User: How does a nanobody grip a surface where water-loving carboxylates crowd around exposed aromatic rings? That is the problem at this site on a DUF1871 domain-containing protein from Bacteroidota.

The target sequence is: MNEELIEKVKQILTEWNPLGDYASEVEDLNNYETEAIDILFYLNKKSSVERINKVMVEIVSDAFGLLDDFEDTLQYAEKIKKSLNE

The starting nanobody is: QVQLVESGGGSVQAGGSLRLSCAASGTTSGIRTVGWFRQAPGKEREGVAALFIRFGSTYYADSVKGRFTVSLDNAKNTVYLQMNSLKPEDTALYYCAARVLVPVSPYGERTTEYWGQGTQVTVSA

Predicted complex (target, then binder):
């Protein structure tokens, strides 16, 4: 797994901030490192933005027991897509 | 505390089929994702397939897409990997893993990962 790519996805997830105020209550969140690694596991350079968005939302939702009703997530999936192709 | 037991591995000629089983026991109500992984000698472990239980979504590695199918039998708490059109390159030790949602504080939950012991699949030319 590429460390540079993991760090980019961690930054994107932190920017997205899916936990909001509850992020400070999660021990060892480490900028969503676990979730970034998990997300990247299911993706490659050919993955569409829509697939990336679906994987990203499903993994984060499942990781923290959240509902999957996030808004405006496609912009973060687009950033992940860009990172995969760099 | 979830225990995962893989079965169904074995030897088969190229072009053949096998079905792997991943039976879950223990506190299974929190299982969110079950994934299949494989590791061939001298290679890093790679993801093969995954089933997201709540969403019903499935994901496959490009190398197995169209040949492998993951499915769930809720009554048996068992996830299957149907492997068709097997190739020698599919030879590996296959593992299942589950991500299980558990309470980590009064205010939240987080997934923890559990692994099975692995089952060997050998595909001869």
């Amino acid at each position: 797994m590429n460390e540079e790519l993991i760090e980019k996805v961690k930054q994107i997830l932190t920017e997205w901030n899916p936990l909001g105020d509850y992020a400070s209550e999660v021990e060892d969140l480490n900028n969503y490192e676990t979730e970034a690694i998990d997300i990247l596991f299911y993706l490659n350079k050919k993955s569409s933005v829509e697939r990336i968005n679906k994987v990203m939302v499903e993994i984060v939702s499942d990781a923290f027991g959240l509902l999957d009703d996030f808004e405006d997530t496609l912009q973060y999936a687009e950033k992940i897509k860009k990172s995969l192709n760099e | 505390q979830v225990q995962l037991v893989e079965s169904g591995g074995g030897s088969v000629q190229a072009g053949g089929s096998l079905r792997l089983s991943c039976a879950a026991s223990g506190t299974t109500s929190g299982i969110r994702t079950v994934g299949w992984f494989r590791q061939a000698p001298g290679k890093e472990r790679e993801g093969v397939a995954a089933l997201f239980i709540r969403f019903g979504s499935t994901y496959y590695a490009d190398s197995v897409k169209g040949r492998f199918t993951v499915s769930l039998d809720n009554a048996k708490n068992t996830v299957y990997l149907q492997m068709n059109s097997l190739k020698p390159e599919d030879t590996a030790l296959y593992y299942c893993a589950a991500r299980v949602l558990v309470p980590v504080s009064p205010y939240g939950e987080r997934t923890t990962e559990y692994w099975g012991q692995g089952t060997q699949v050998t595909v001869s030319a």

Reply: It has to cover the nonpolar patches while compensating any charges it takes out of water. Every structure and outcome here is a computational prediction, with no assay behind it. Numbering runs sequentially along each chain, without an antibody scheme. Each variant is compared with the parent sequence, meaning the best design up to that point.

User: Binder Arg99, in CDR3, lies against target Asp38 and forms a salt bridge with it. What does R99I do?

Reply: The variant is inferior by the score, and no reliable binding pose emerges. Isoleucine cannot pair with a carboxylate, so Asp38 probably loses a charged partner that helps position the nanobody.

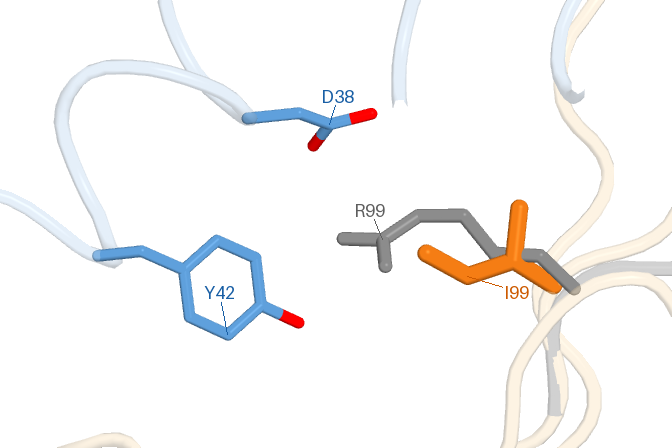
R99I overlaid on the parent pose near target Asp38 and Tyr42, with the old side chain gray, the new one orange and target residues blue. Only one of the repeated predictions is pictured each time, with dashes for its possible hydrogen bonds; some don't hold up in repeat predictions, and the text doesn't count them.

User: In CDR2, binder Phe52 rests on target Tyr42, Glu58 and Ile59. How does F52I fare?

Reply: It is computed to be unfavorable, leaving the nanobody's placement uncertain. Isoleucine is hydrophobic too, but its short, branched shape may not cover the surface that a flat ring spans.

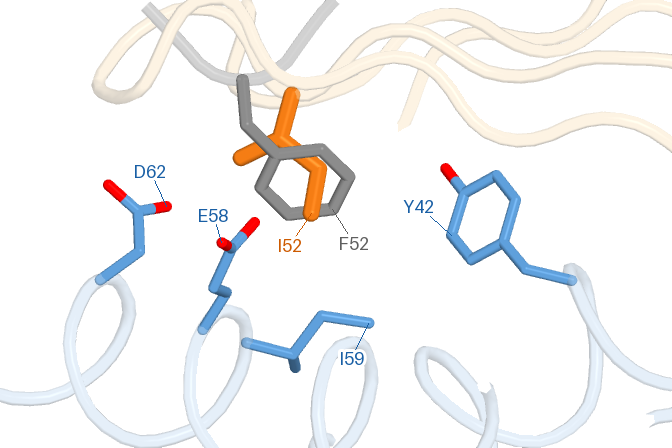
F52I with target Tyr42, Glu58, Ile59 and Asp62.

User: Binder Thr33, in CDR1, only grazes target Tyr42 and Asp62. What about T33Y?

Reply: By the score it is inferior, and the model settles on no dependable complex. With no new contacts to inspect, I can only infer that a rigid, uncharged ring suits this spot poorly.

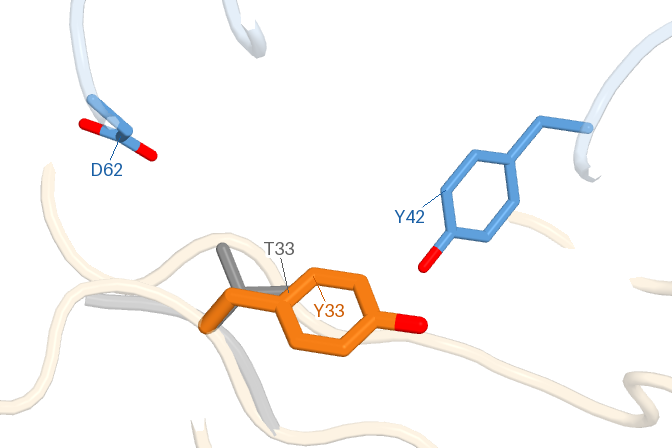
T33Y superimposed on the parent pose beside target Tyr42 and Asp62.

User: In CDR3, binder Tyr107 has no consistent target contact, and Glu109 brushes target Ala63 and Phe64. What comes of Y107P+E109F?

Reply: The pair is computed to be unfavorable, with no trustworthy pose. Proline restricts the backbone and phenylalanine replaces a charge with a bulky ring. Either might reshape the loop, and their effects cannot be separated.

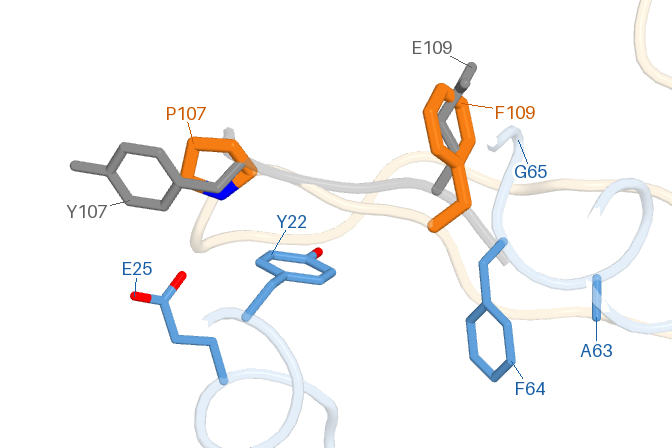
Y107P+E109F with target Tyr22, Glu25, Ala63, Phe64 and Gly65.

User: Binder Ala50, in CDR2, sits against target Tyr42. And A50F?

Reply: This variant is inferior by the score and cannot be placed with confidence. If a methyl group already reaches Tyr42, there may be no room for an added ring.

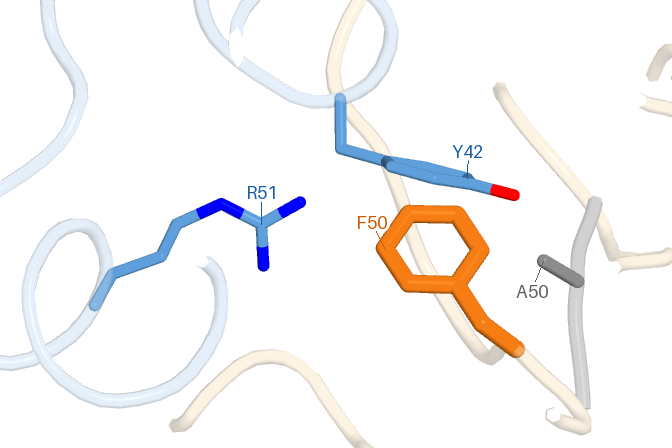
A50F near target Tyr42 and Arg51.

User: Binder Leu101, in CDR3, lies over target Phe64 and Gly65. What happens with L101S?

Reply: The mutation is computed to be unfavorable, and the binding mode becomes unclear. Small, polar serine probably leaves exposed the nonpolar patch that leucine covers.

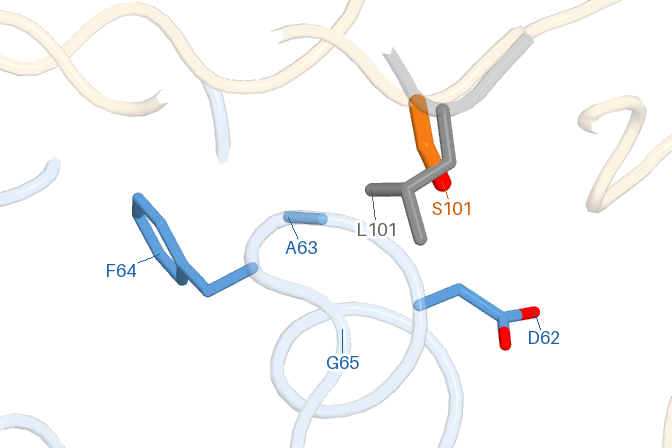
L101S laid onto the parent pose, with target Asp62, Ala63, Phe64 and Gly65.

User: Back at binder Thr33, with its faint contact to target Tyr42 and Asp62, how does T33R compare?

Reply: It is far superior by the score and becomes the parent sequence. Arg33 forms a salt bridge with target Asp38 and a hydrogen bond to Tyr42. Since tyrosine does not help here, extra size alone is an unlikely explanation. The gain probably comes from a positive charge on a chain long and flexible enough to reach the carboxylate.

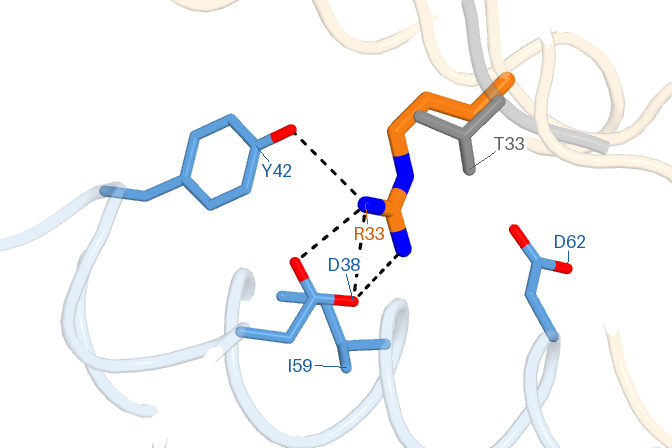
T33R among target Asp38, Tyr42, Ile59 and Asp62.

User: With Arg33 in place, binder Phe52 still contacts target Tyr42, Glu58 and Ile59. What does F52Y do?

Reply: It is computed to be strongly unfavorable. Tyr52 keeps only the packing against Ile59, and binder Arg33 loses its bonds to Asp38 and Tyr42. The added hydroxyl seems not to fit, shifting the ring and disturbing its neighbor. Even a conservative mutation can be costly in a snug spot.

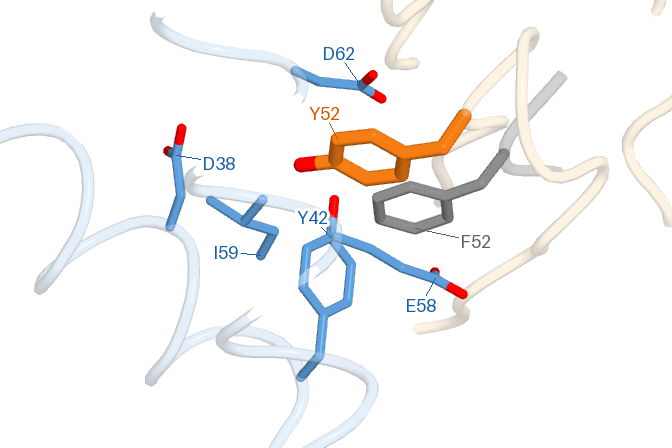
F52Y with target Asp38, Tyr42, Glu58, Ile59 and Asp62.

User: And F52R, replacing the same ring over target Tyr42, Glu58 and Ile59?

Reply: That variant is far inferior by the score, without a credible pose. Although acidic residues are close, this position appears to need a flat, nonpolar face, which a charged side chain cannot supply.

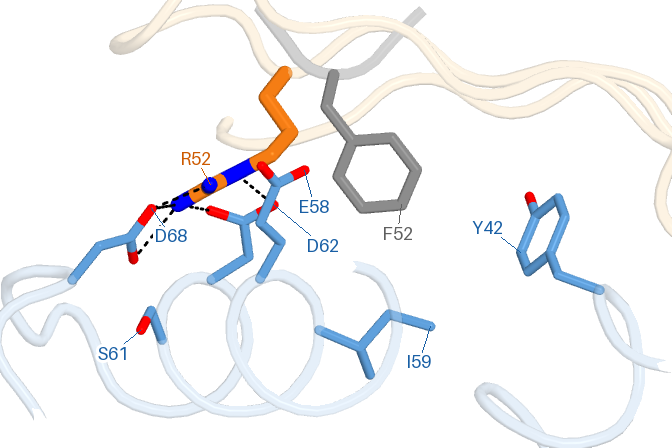
F52R with target Tyr42, Glu58, Ile59, Ser61, Asp62 and Asp68.

User: In CDR3, binder Arg110 pairs with target Glu35 and leans on Phe64. What about R110V?

Reply: The mutation is computed to be highly unfavorable, and no firm placement results. Arginine offers both a charged tip for the glutamate and a long stem for packing. Valine lacks the charge and the reach, so it likely gives up both roles.

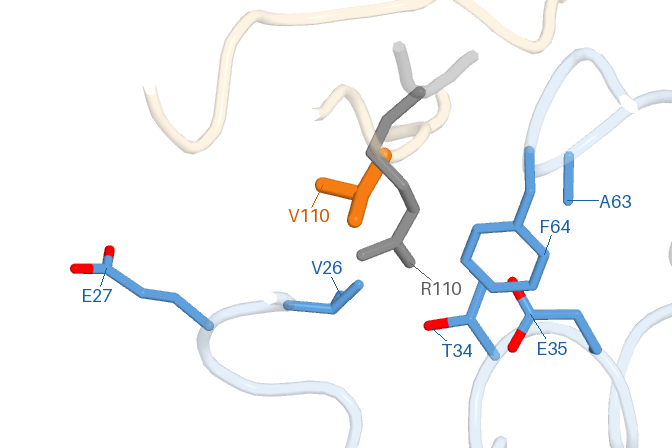
R110V with target Val26, Glu27, Thr34, Glu35, Ala63 and Phe64.

User: Binder Arg99 still makes its salt bridge to target Asp38. How does R99K turn out?

Reply: R99K is superior by the score and joins Arg33 in the parent sequence. Lys99 makes the same salt bridge, so the contacts do not explain the gain. Taken with the isoleucine variant, it suggests that positive charge matters here, and the slimmer lysine may fit more easily now that Arg33 also approaches Asp38.

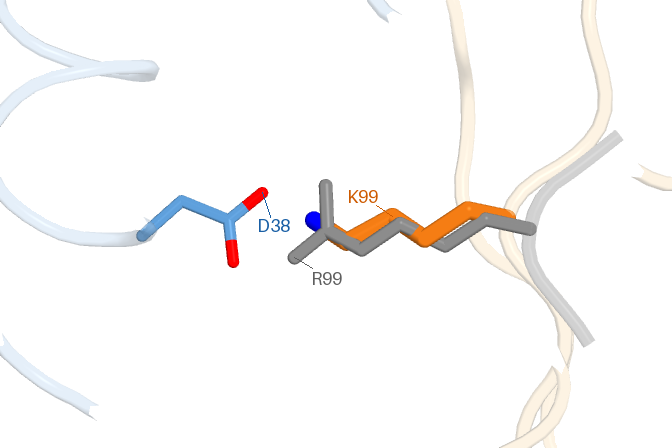
R99K beside target Asp38.

User: In this parent, binder Tyr107 hydrogen-bonds through its backbone to target Tyr22, which binder Gly108 just skims. What is the effect of Y107R+G108T?

Reply: Together they are computed to be favorable, and both are carried forward. Arg107 packs against target Tyr22 and forms a salt bridge with Glu25, while Thr108 lightly touches Glu25 and Val26. Binder Leu101 also picks up packing against Phe64. The new charge pair is a plausible contributor, but threonine may also steady the loop, and neither mutation is tested alone.

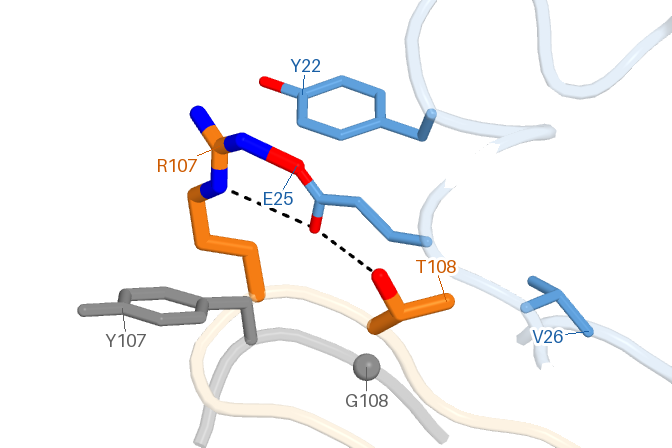
Y107R+G108T with target Tyr22, Glu25 and Val26.

User: Binder Leu101 now covers target Phe64 and Gly65. What does L101W give?

Reply: A variant that is far inferior by the score. Trp101 leaves that patch and only brushes target Asp62. Binder Arg110 loses Val26 and its Glu35 salt bridge, and binder Arg54 loses its hydrogen bond to Ser61, although Arg33 regains one to Tyr42. The indole is probably too large. With serine also unfavorable, the position seems to need a medium-sized hydrophobic group.

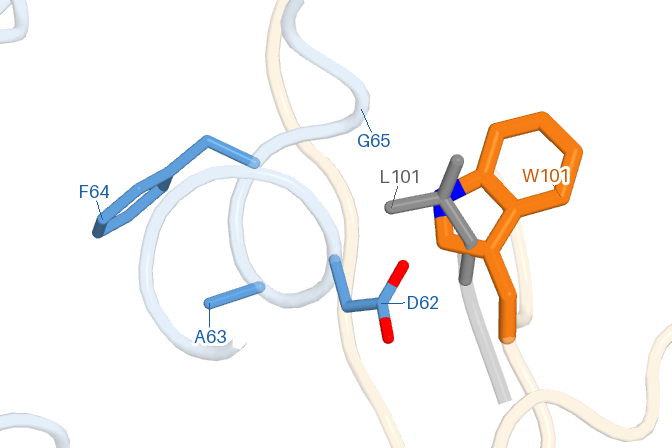
L101W with target Asp62, Ala63, Phe64 and Gly65.

User: In the current parent, binder Phe52 remains against target Tyr42, Glu58 and Ile59. How does F52I behave in this background?

Reply: Here it is computed to be strongly unfavorable. Ile52 makes only glancing contact with target Glu58, Ile59 and Asp62. Binder Arg54 switches its salt bridge from target Asp62 to Asp68, and the binder's own Asp62 gains a hydrogen bond to target Asn44. These shifts suggest that the phenyl ring sets how CDR2 sits, a job the added charges elsewhere do not take over.

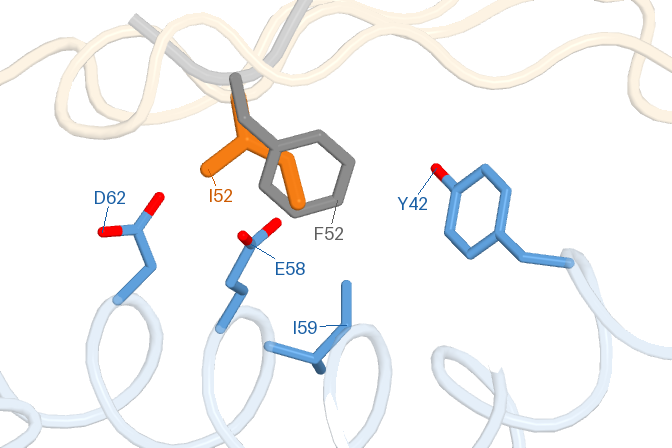
F52I in the updated parent, with target Tyr42, Glu58, Ile59 and Asp62.

User: Binder Arg54, in CDR2, forms a salt bridge with target Asp62 and hydrogen-bonds to Ser61 and the Leu66 backbone. What about R54T?

Reply: The score rates it inferior. Thr54 hardly reaches Asp62, though neighboring binder Phe55 gains packing against Ser61. That apparently cannot replace a guanidinium group, which balances charge while donating hydrogen bonds in several directions.

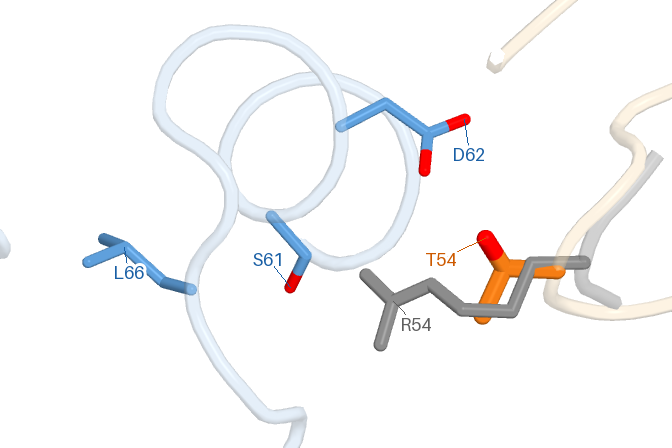
R54T with target Ser61, Asp62 and Leu66.

User: Binder Arg33 pairs with target Asp38. Binder Tyr59, in CDR2, lies against target Tyr42, Arg51 and Val55 and hydrogen-bonds to Glu58. What does R33N+Y59F do?

Reply: The combination is far inferior by the score. Asn33 hydrogen-bonds to target Asp62 in place of the Asp38 salt bridge. Phe59 packs against Tyr42, Lys54 and Val55 but has no hydroxyl for Glu58. Binder Phe52 also loses Tyr42, while Phe55 gains Ser61. Losing the charge at 33 fits the earlier variants as a cause, but the missing hydroxyl may share the blame.

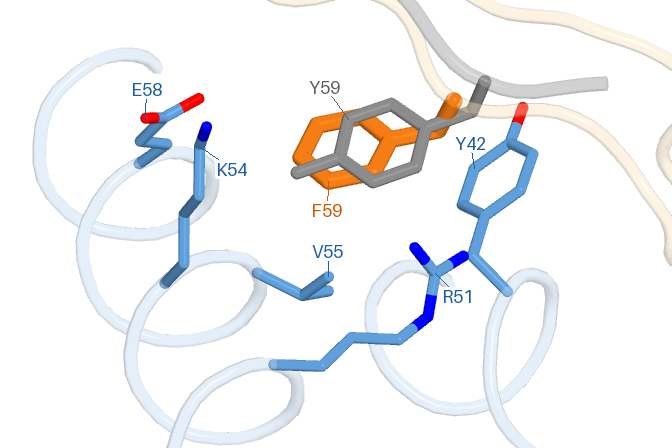
The Y59F mutation of this pair, with target Tyr42, Arg51, Lys54, Val55 and Glu58.

User: Which design comes out best overall?

Reply: The one carrying T33R+R99K+Y107R+G108T. It is far superior to the start by the score, and its interface is modelled with confidence.

Its sequence is: QVQLVESGGGSVQAGGSLRLSCAASGTTSGIRRVGWFRQAPGKEREGVAALFIRFGSTYYADSVKGRFTVSLDNAKNTVYLQMNSLKPEDTALYYCAAKVLVPVSPRTERTTEYWGQGTQVTVSA

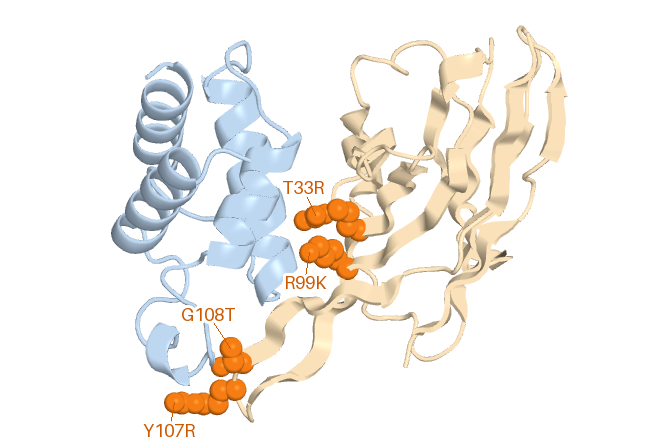
The final complex, with the target pale blue, the binder pale orange and the side chains that differ from the start as orange spheres.

User: What does this target want from a binder?

Reply: The predictions favor closely fitted nonpolar groups surrounded by long, positive side chains. Binder Arg33 pairs with target Asp38, Arg54 with Asp62, and Arg110 with Glu35. Arg107 reaches Glu25, though its benefit is only seen together with Thr108. Lysine is preferred at binder position 99, although its salt bridge is not evident in the final model.

For packing, the predictions favor binder Phe52 against target Tyr42, Glu58 and Ile59, a small residue at 50 beside Tyr42, and Leu101 over Phe64 and Gly65. Binder Tyr59 offers both a ring for packing and a hydroxyl for Glu58, but is never varied alone. Binder Phe37 on target Phe41, and Phe55 along Glu58, Asp62 and Asp68, add contacts whose importance is untested.

The predictions argue against trading the basic side chains for short neutral ones, adding bulk at 50 or 101, making 101 small and polar, or replacing the ring at 52, even with tyrosine. Positive charge is favored where it reaches a carboxylate without displacing that nonpolar packing.